Target: beta-lactamase hydrolase-like protein from Neisseriaceae.

Target sequence: MAIEKIADYLYVSNQLDERWAKRVAMYDIKTVICNRPDGEEPNQPSFETVKGWLNAAGIEHVIYMPVVMDSIDDAALQEFQETVAKSPAPILAYCRSGTRSAMMWALAQTKRGVEVNSLIKAAELANIDLEPHRARLEAAYKKRG

Starting minibinder sequence: QIVFKSEKERRAYELFAKDPAFRKKFKKTEPEEYRELMRLYREFRRSGGKNSKFLKAFLEFLQ

This is the structural model for those sequences.
């Protein structure tokens, strides 16, 4: 697993296990957002289990914000943007592979006029492949406003 | 003048070498691993960045 910086204020990662939840404290991360719905896989730690590990490591601002990739809509993006704006930074957002968390960030950035090639590159540097989602990002960029 | 083989190596180096808050929390959180990585980091520095042991060990730690 890798906790990777995708923006100055934001890290992404795959599913946190107990070992990596303790290590989150090393990154001076103040807020953790879980984008993974409970119950996606049989051996998946629940949000409450991960929150307990993070609390034990001294991280108290832990938010459950589950999304499914195909169902990310304007309301989900607005909630994500508002939460990022209100929460102490740096922020870590995680899901199964980090892809949904990165996509939430990228879609939000298209609304701010950031070009899609830049978003795909930033995700690539964070080990997230957003190229399969280029068409969706381009459509969102075109509709920004 | 350190030459990195990848962006991943450069980012790992900067996290350890140029972020004192990270090092402080790392030392507190995992002191034995921190001591071993600091030993390798000193060897890395003495070699002018040519000894690859530090970056290999730290990248493995970050996986």
């Amino acid at each position: 697993m890798a906790i990777e910086k995708i923006a100055d204020y934001l890290y992404v990662s795959n599913q946190l296990d107990e070992r990596w939840a303790k290590r989150v404290a090393m990154y001076d991360i103040k807020t953790v957002i879980c984008n993974r719905p409970d119950g996606e896989e049989p051996n998946q730690p629940s949000f409450e289990t991960v929150k307990g590990w993070l609390n034990a490591a001294g991280i108290e601002h832990v938010i459950y914000m589950p999304v499914v990739m195909d169902s990310i809509d304007d309301a989900a993006l607005q909630e994500f943007q508002e939460t990022v704006a209100k929460s102490p930074a740096p922020i870590l957002a995680y899901c199964r592979s980090g892809t949904r968390s990165a996509m939430m960030w990228a879609l939000a950035q298209t609304k701010r006029g950031v070009e899609v090639n830049s978003l795909i590159k930033a995700a690539e540097l964070a080990n997230i492949d957003l190229e399969p989602h280029r068409a969706r990002l381009e459509a969102a960029y075109k509709k920004r406003g | 003048q350190i030459v990195f083989k990848s962006e991943k190596e450069r980012r790992a180096y900067e996290l350890f070498a140029k972020d004192p808050a990270f090092r402080k929390k790392f030392k507190k959180t995992e002191p034995e691993e921190y001591r071993e990585l600091m030993r390798l980091y000193r060897e890395f520095r003495r070699s002018g960045g040519k000894n690859s042991k530090f970056l290999k060990a730290f990248l493995e730690f970050l996986q």

All structures here are computed, and the effects on binding are estimates drawn from them that no experiment has tested.

## Candidate 1

Q63→K, at the binder's C-terminus, is predicted to leave binding about the same. Neither version can be placed reliably on the target, so there are no contacts to compare. The starting design remains the baseline.

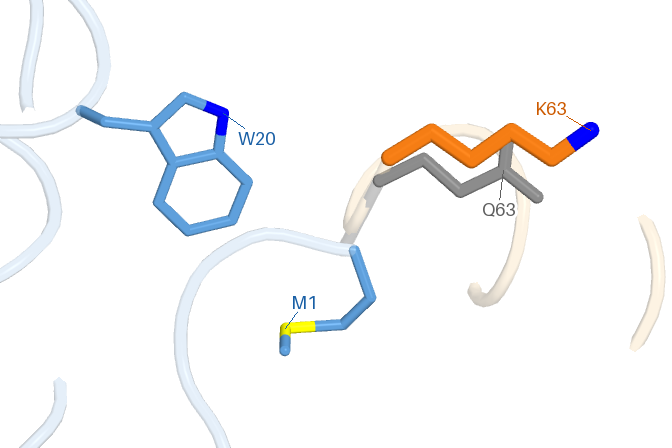
Q63→K with target M1 and W20, showing the old side chain in gray, the new one in orange and target residues in blue. Throughout, dashed lines are the polar contacts of just the one model drawn; some don't hold up in repeat predictions, and the text doesn't count them.

## Candidate 2

K8→R/K25→N, in helices 1 and 2, is predicted to strengthen binding. The binder now settles into a definite position, with N25 against target M26 and R8 just reaching target N127. A shorter, uncharged side chain may suit the nonpolar methionine better than lysine does, but either substitution could account for the gain. Both enter the baseline.

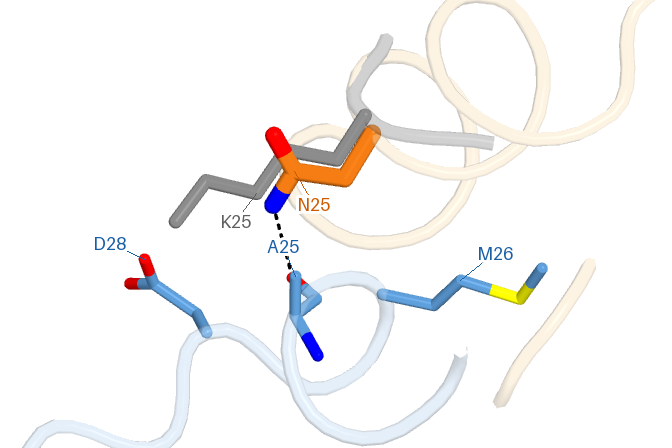
K25→N with target A25, M26 and D28.

## Candidate 3

With F22→I/F26→H/Q63→L, binding is predicted to weaken sharply. In the baseline, both helix 2 phenylalanines rest on target M26, F22 also meets target Y27, and Q63 grazes target M1 and W20. The candidate has no dependable placement. Replacing the two rings with a smaller side chain and a more polar one plausibly disrupts a hydrophobic patch, though Q63→L may contribute. None is kept.

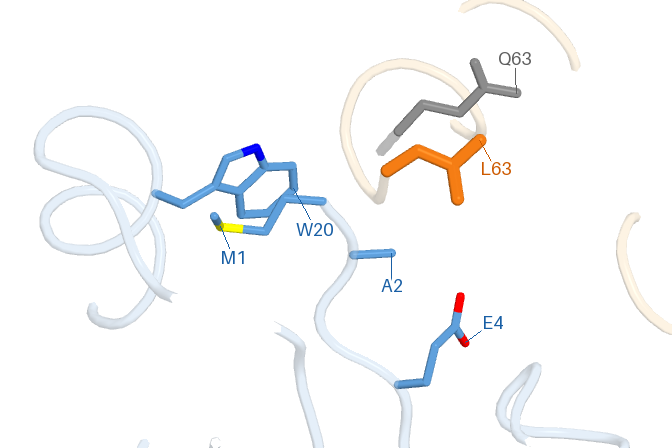
Q63→L, overlaid on the earlier design's bound position, with target M1, A2, E4 and W20.

## Candidate 4

The helix 2 pair A21→K/T29→F is predicted to weaken binding. Where A21 only brushes target M26, K21 forms a salt bridge with target D28. F29 retains threonine's contact with target M26 and adds target A25. However, binder E30 loses both its salt bridge to target R23 and its contact with target M26. The bulky ring may push this neighbor aside, costing more than the new contacts bring. The baseline stands.

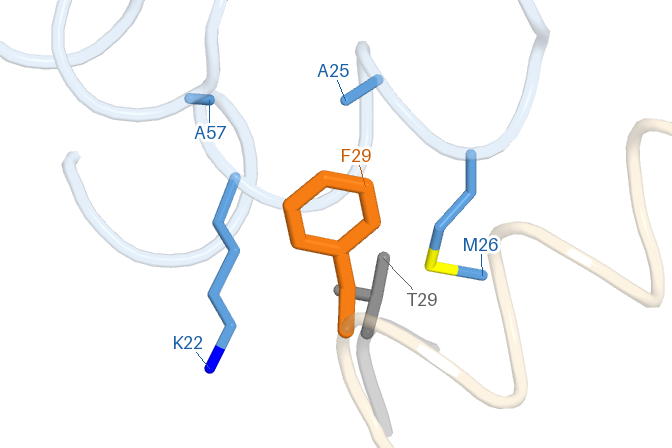
T29→F with target K22, A25, M26 and A57.

## Candidate 5

F22→G/E30→L is predicted to weaken binding greatly, and no reliable complex emerges. Glycine removes the ring that lies against target M26 and Y27 and may also loosen helix 2. Leucine, in the following loop, cannot reproduce the salt bridge from E30 to target R23. Either loss could be responsible, and both substitutions are dropped.

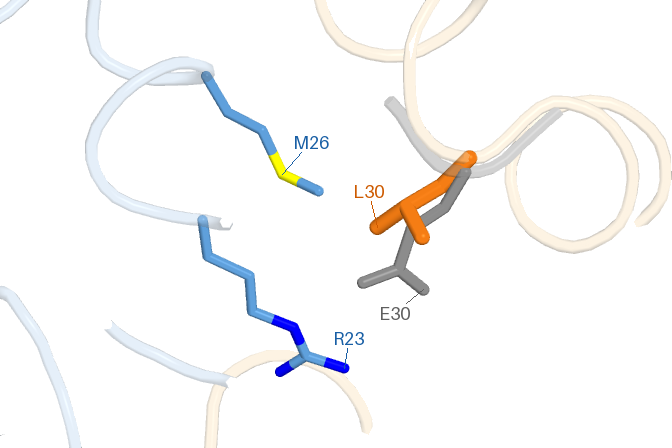
E30→L, overlaid on the earlier design's bound position, with target R23 and M26.

## Candidate 6

Together, A21→K/Y34→F are predicted to strengthen binding. K21 again trades a faint contact with target M26 for a salt bridge to target D28. Position 34, in helix 3, has no lasting target contact as either tyrosine or phenylalanine. The salt bridge is the likelier source of the gain, which would point to F29 as the problem in candidate 4, but neither comparison isolates A21→K. This pair joins the baseline.

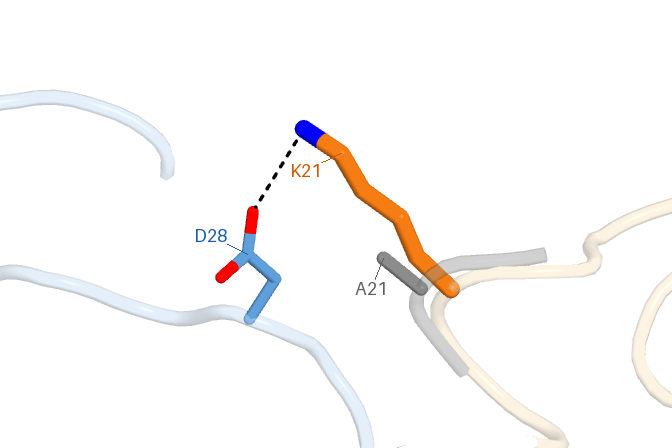
A21→K with target D28.

## Candidate 7

Binding is predicted to weaken with R11→L/Q63→M. R11, in helix 1, hydrogen-bonds to the backbone of target K5 and L125 and lies along L125. Leucine's side chain cannot make those bonds and only skims L125. At the C-terminus, a backbone hydrogen bond to target W20 gives way to light contact with target A2 and W20. A new salt bridge between binder R8 and target E4 apparently fails to compensate, and the baseline is unchanged.

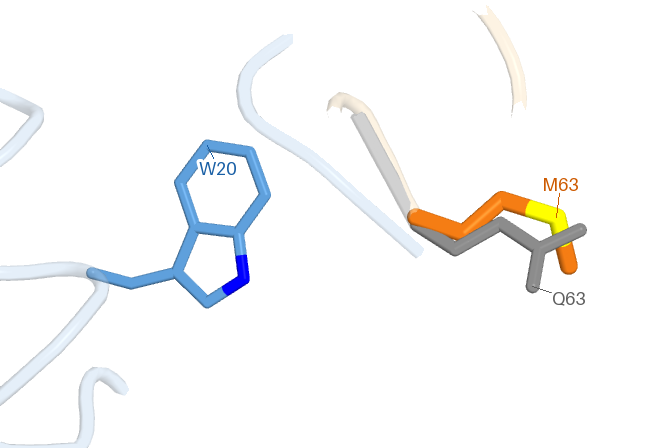
Q63→M with target W20.

## Candidate 8

On its own, T29→V in helix 2 is predicted to strengthen binding. Both side chains sit against target K22 and M26, so the partners stay the same. Valine has nearly the shape of threonine, with a methyl in place of the hydroxyl. It probably suits the methionine and the lysine's hydrocarbon stem better, without the bulk of the phenylalanine in candidate 4. V29 is carried forward.

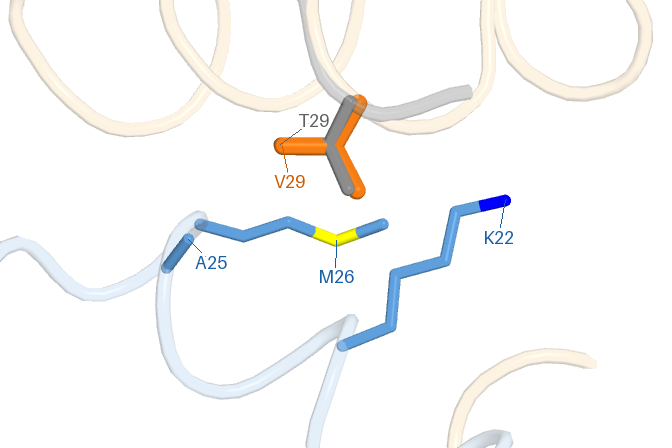
T29→V with target K22, A25 and M26.

## Candidate 9

The single substitution R11→D is predicted to weaken binding severely. Arginine hydrogen-bonds to the backbone of target K5 and leans on target L125, whereas aspartate holds no persistent contact. It is much shorter and has no side-chain donor for a backbone carbonyl, and nearby target E4 may repel its negative charge. The baseline keeps R11.

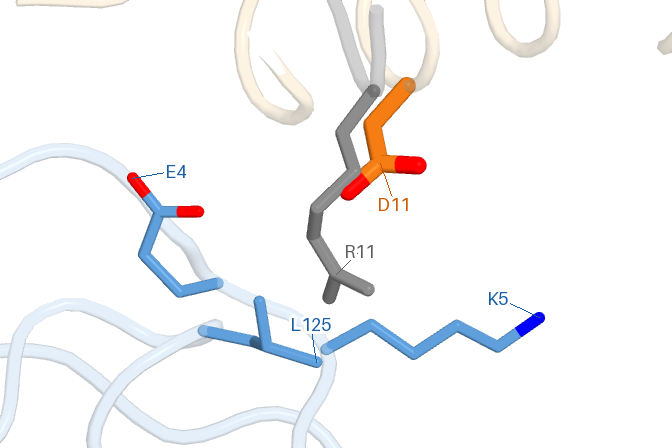
R11→D with target E4, K5 and L125.

## Candidate 10

F61→Y, in helix 4, leaves predicted binding essentially unchanged. Either ring rests against target R23 and M26, and the residue's backbone hydrogen bond to R23 persists. Tyrosine adds another hydrogen bond to that arginine, perhaps for little net gain because both groups could otherwise bond to water. F61 stays in the baseline.

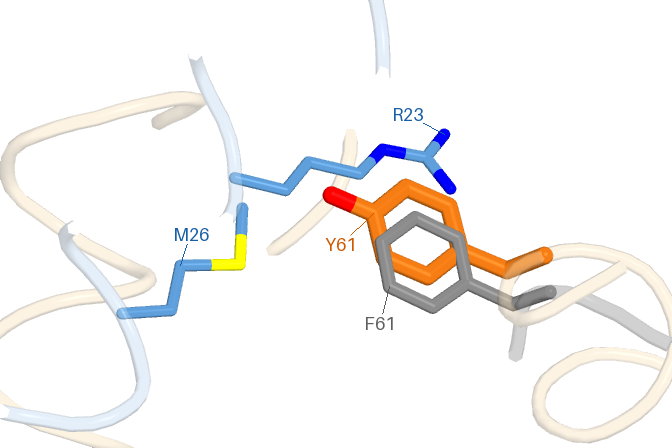
F61→Y with target R23 and M26.

## Candidate 11

The combination R8→H/R11→K/E30→D/L62→V is predicted to weaken binding substantially. In helix 1, H8 turns a glancing contact with target N127 into close packing and a hydrogen bond. K11 pairs with target E4 and bonds to the backbone of target L125, but gives up arginine's bond to target K5 and its packing against L125.

D30, a carbon shorter than glutamate, loses the salt bridge to target R23 and only grazes target K22 and M26. V62 is as loosely engaged as leucine, while binder Q63 loses its backbone hydrogen bonds to target R19 and W20. Even substitutions that preserve charge can thus alter contacts, although no one change can be blamed here. All are discarded.

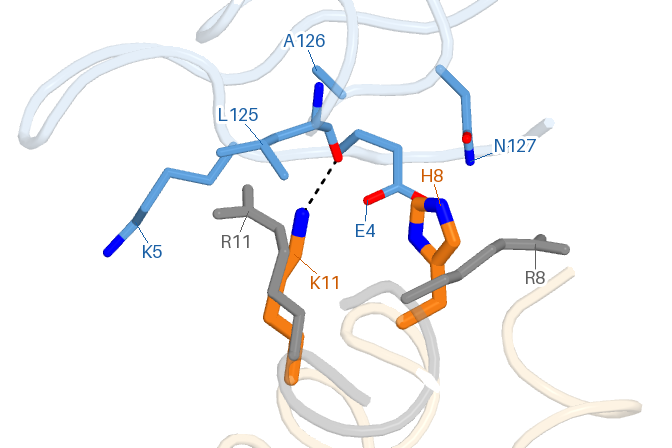
R11→K and R8→H with target E4, K5, L125, A126 and N127.

## Candidate 12

For E30→N/L62→R, binding is predicted to weaken markedly. L62, in helix 4, lightly meets target A2, W20 and Y27, whereas R62 forms a salt bridge with target E4 and hydrogen bonds to target Y27 and the backbone of target I3. Neutral N30 loses the salt bridge to target R23, which binder E33 picks up, and Q63 loses its backbone bond to target R19.

The added polar contacts do not explain the drop. Losing E30 may matter, as in candidates 5 and 11, or R62 may be costly to strip of water. The baseline holds.

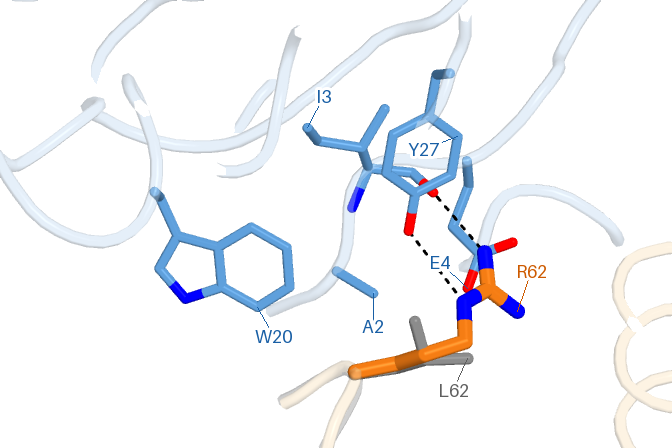
L62→R with target A2, I3, E4, W20 and Y27.

## Candidate 13

F26→M/K27→A/M38→S is predicted to strengthen binding. The binder's new M26 lies against the target's M26, as the phenylalanine does. Binder positions 27 in helix 2 and 38 in helix 3 make no sustained target contact before or after. Meanwhile, binder E30 gains a salt bridge with target K22 and stops packing against target M26. A flexible methionine may fit the patch more easily, but the other substitutions could act through the binder's own fold. All three pass into the baseline.

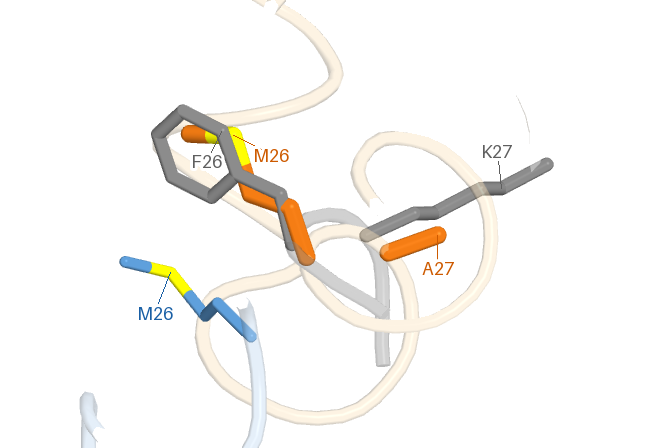
Binder F26→M and K27→A with target M26.

## Candidate 14

With D19→N/K53→S/K56→R/Q63→K, binding is predicted to strengthen. Loop position 19 and helix 4 positions 53 and 56 have no stable target contacts in either form. The backbone hydrogen bond at position 63 moves from target M1 to target R19, and binder E30 loses its salt bridge to target K22.

These contacts offer no clear reason for the gain. Q63→K alone makes no apparent difference in candidate 1, though that design lacks a settled position on the target. The whole set becomes part of the baseline.

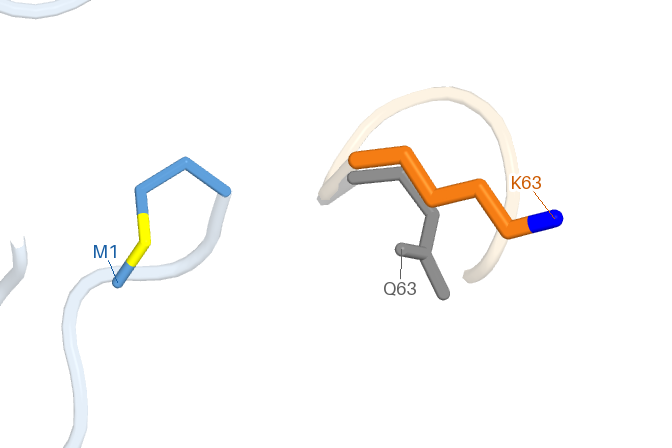
Q63→K with target M1.

## Candidate 15

F22→M, in helix 2, is predicted to weaken binding by a wide margin. Methionine still meets target M26 and Y27, but in helix 1, binder R8 loses its hydrogen bond to target N127 and R11 no longer lies against target L125. The rigid, flat ring may hold the binder at an angle that lets helix 1 engage. The same exchange that is accepted at binder position 26 does not transfer here, and F22 is retained.

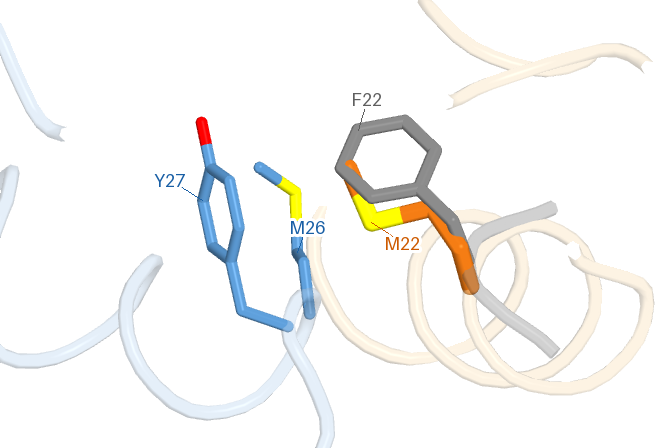
F22→M with target M26 and Y27.

## Candidate 16

R11→D/L15→S/F61→Q/L62→D is predicted to weaken binding drastically, leaving the binder's placement uncertain. In the baseline, R11 engages target E4, K5 and L125, L15 rests on target Y27, F61 covers target R23 and M26, and L62 brushes target A2, W20 and Y27. R11→D is already damaging alone in candidate 9. Making three hydrophobic residues in helices 1 and 4 polar may add to the harm, but their share is unknown. None is adopted.

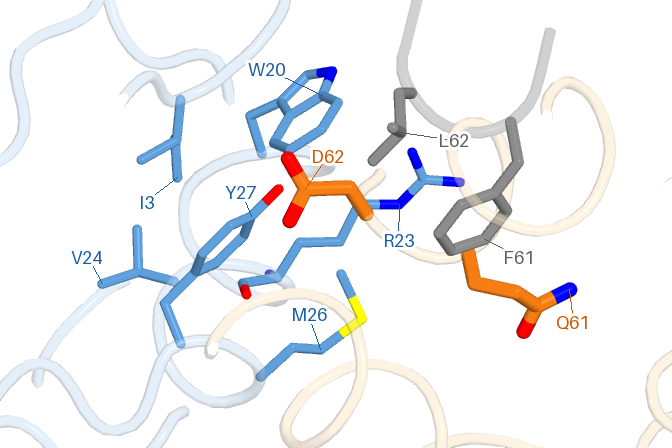
F61→Q and L62→D, overlaid on the earlier design's bound position, with target I3, W20, R23, V24, M26 and Y27.

## The resulting design

Candidate 14 is the best overall, with a confidently modeled interface and much stronger predicted binding than the start. It carries K8→R/D19→N/A21→K/K25→N/F26→M/K27→A/T29→V/Y34→F/M38→S/K53→S/K56→R/Q63→K.

Final sequence: QIVFKSERERRAYELFAKNPKFRKNMAKVEPEEFRELSRLYREFRRSGGKNSSFLRAFLEFLK

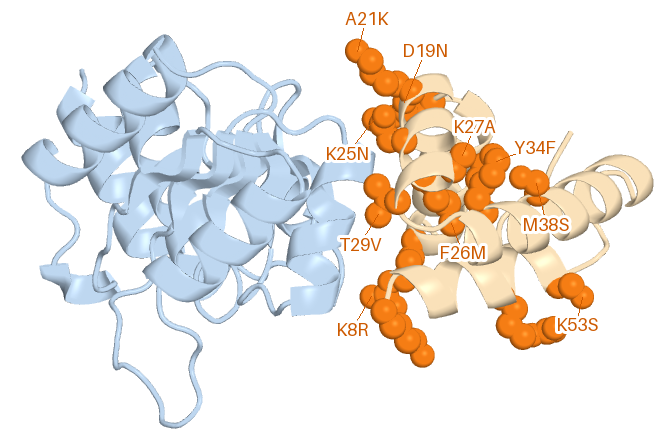
The final complex, with the target in pale blue, the binder in pale orange and side chains that differ from the start as orange spheres.

## What this target wants from a binder

The predictions favor a hydrophobic cluster around target M26 and Y27, supplied by binder L15, F22, M26, V29 and F61. Single substitutions support phenylalanine over methionine at 22 and valine over threonine at 29, while 61 accepts phenylalanine or tyrosine. Binder N25 borders this cluster and hydrogen-bonds to the backbone of target A25.

Around the cluster, the models favor long, charged side chains. Binder R11 reaches target E4 and the backbone of target K5 and L125, E30 pairs with target R23, and K21 pairs with target D28. Binder R8 and the backbone of K63 add hydrogen bonds to target N127 and R19, respectively. Among these, only R11 has its importance shown by a single substitution.

The predictions argue against aspartate at 11 and against removing the ring at 22. Less directly, they disfavor shortening or neutralizing E30, placing a bulky ring at 29, and making the hydrophobic cluster polar. Avoid trading established contacts for extra hydrogen bonds or salt bridges on the assumption that more will strengthen predicted binding.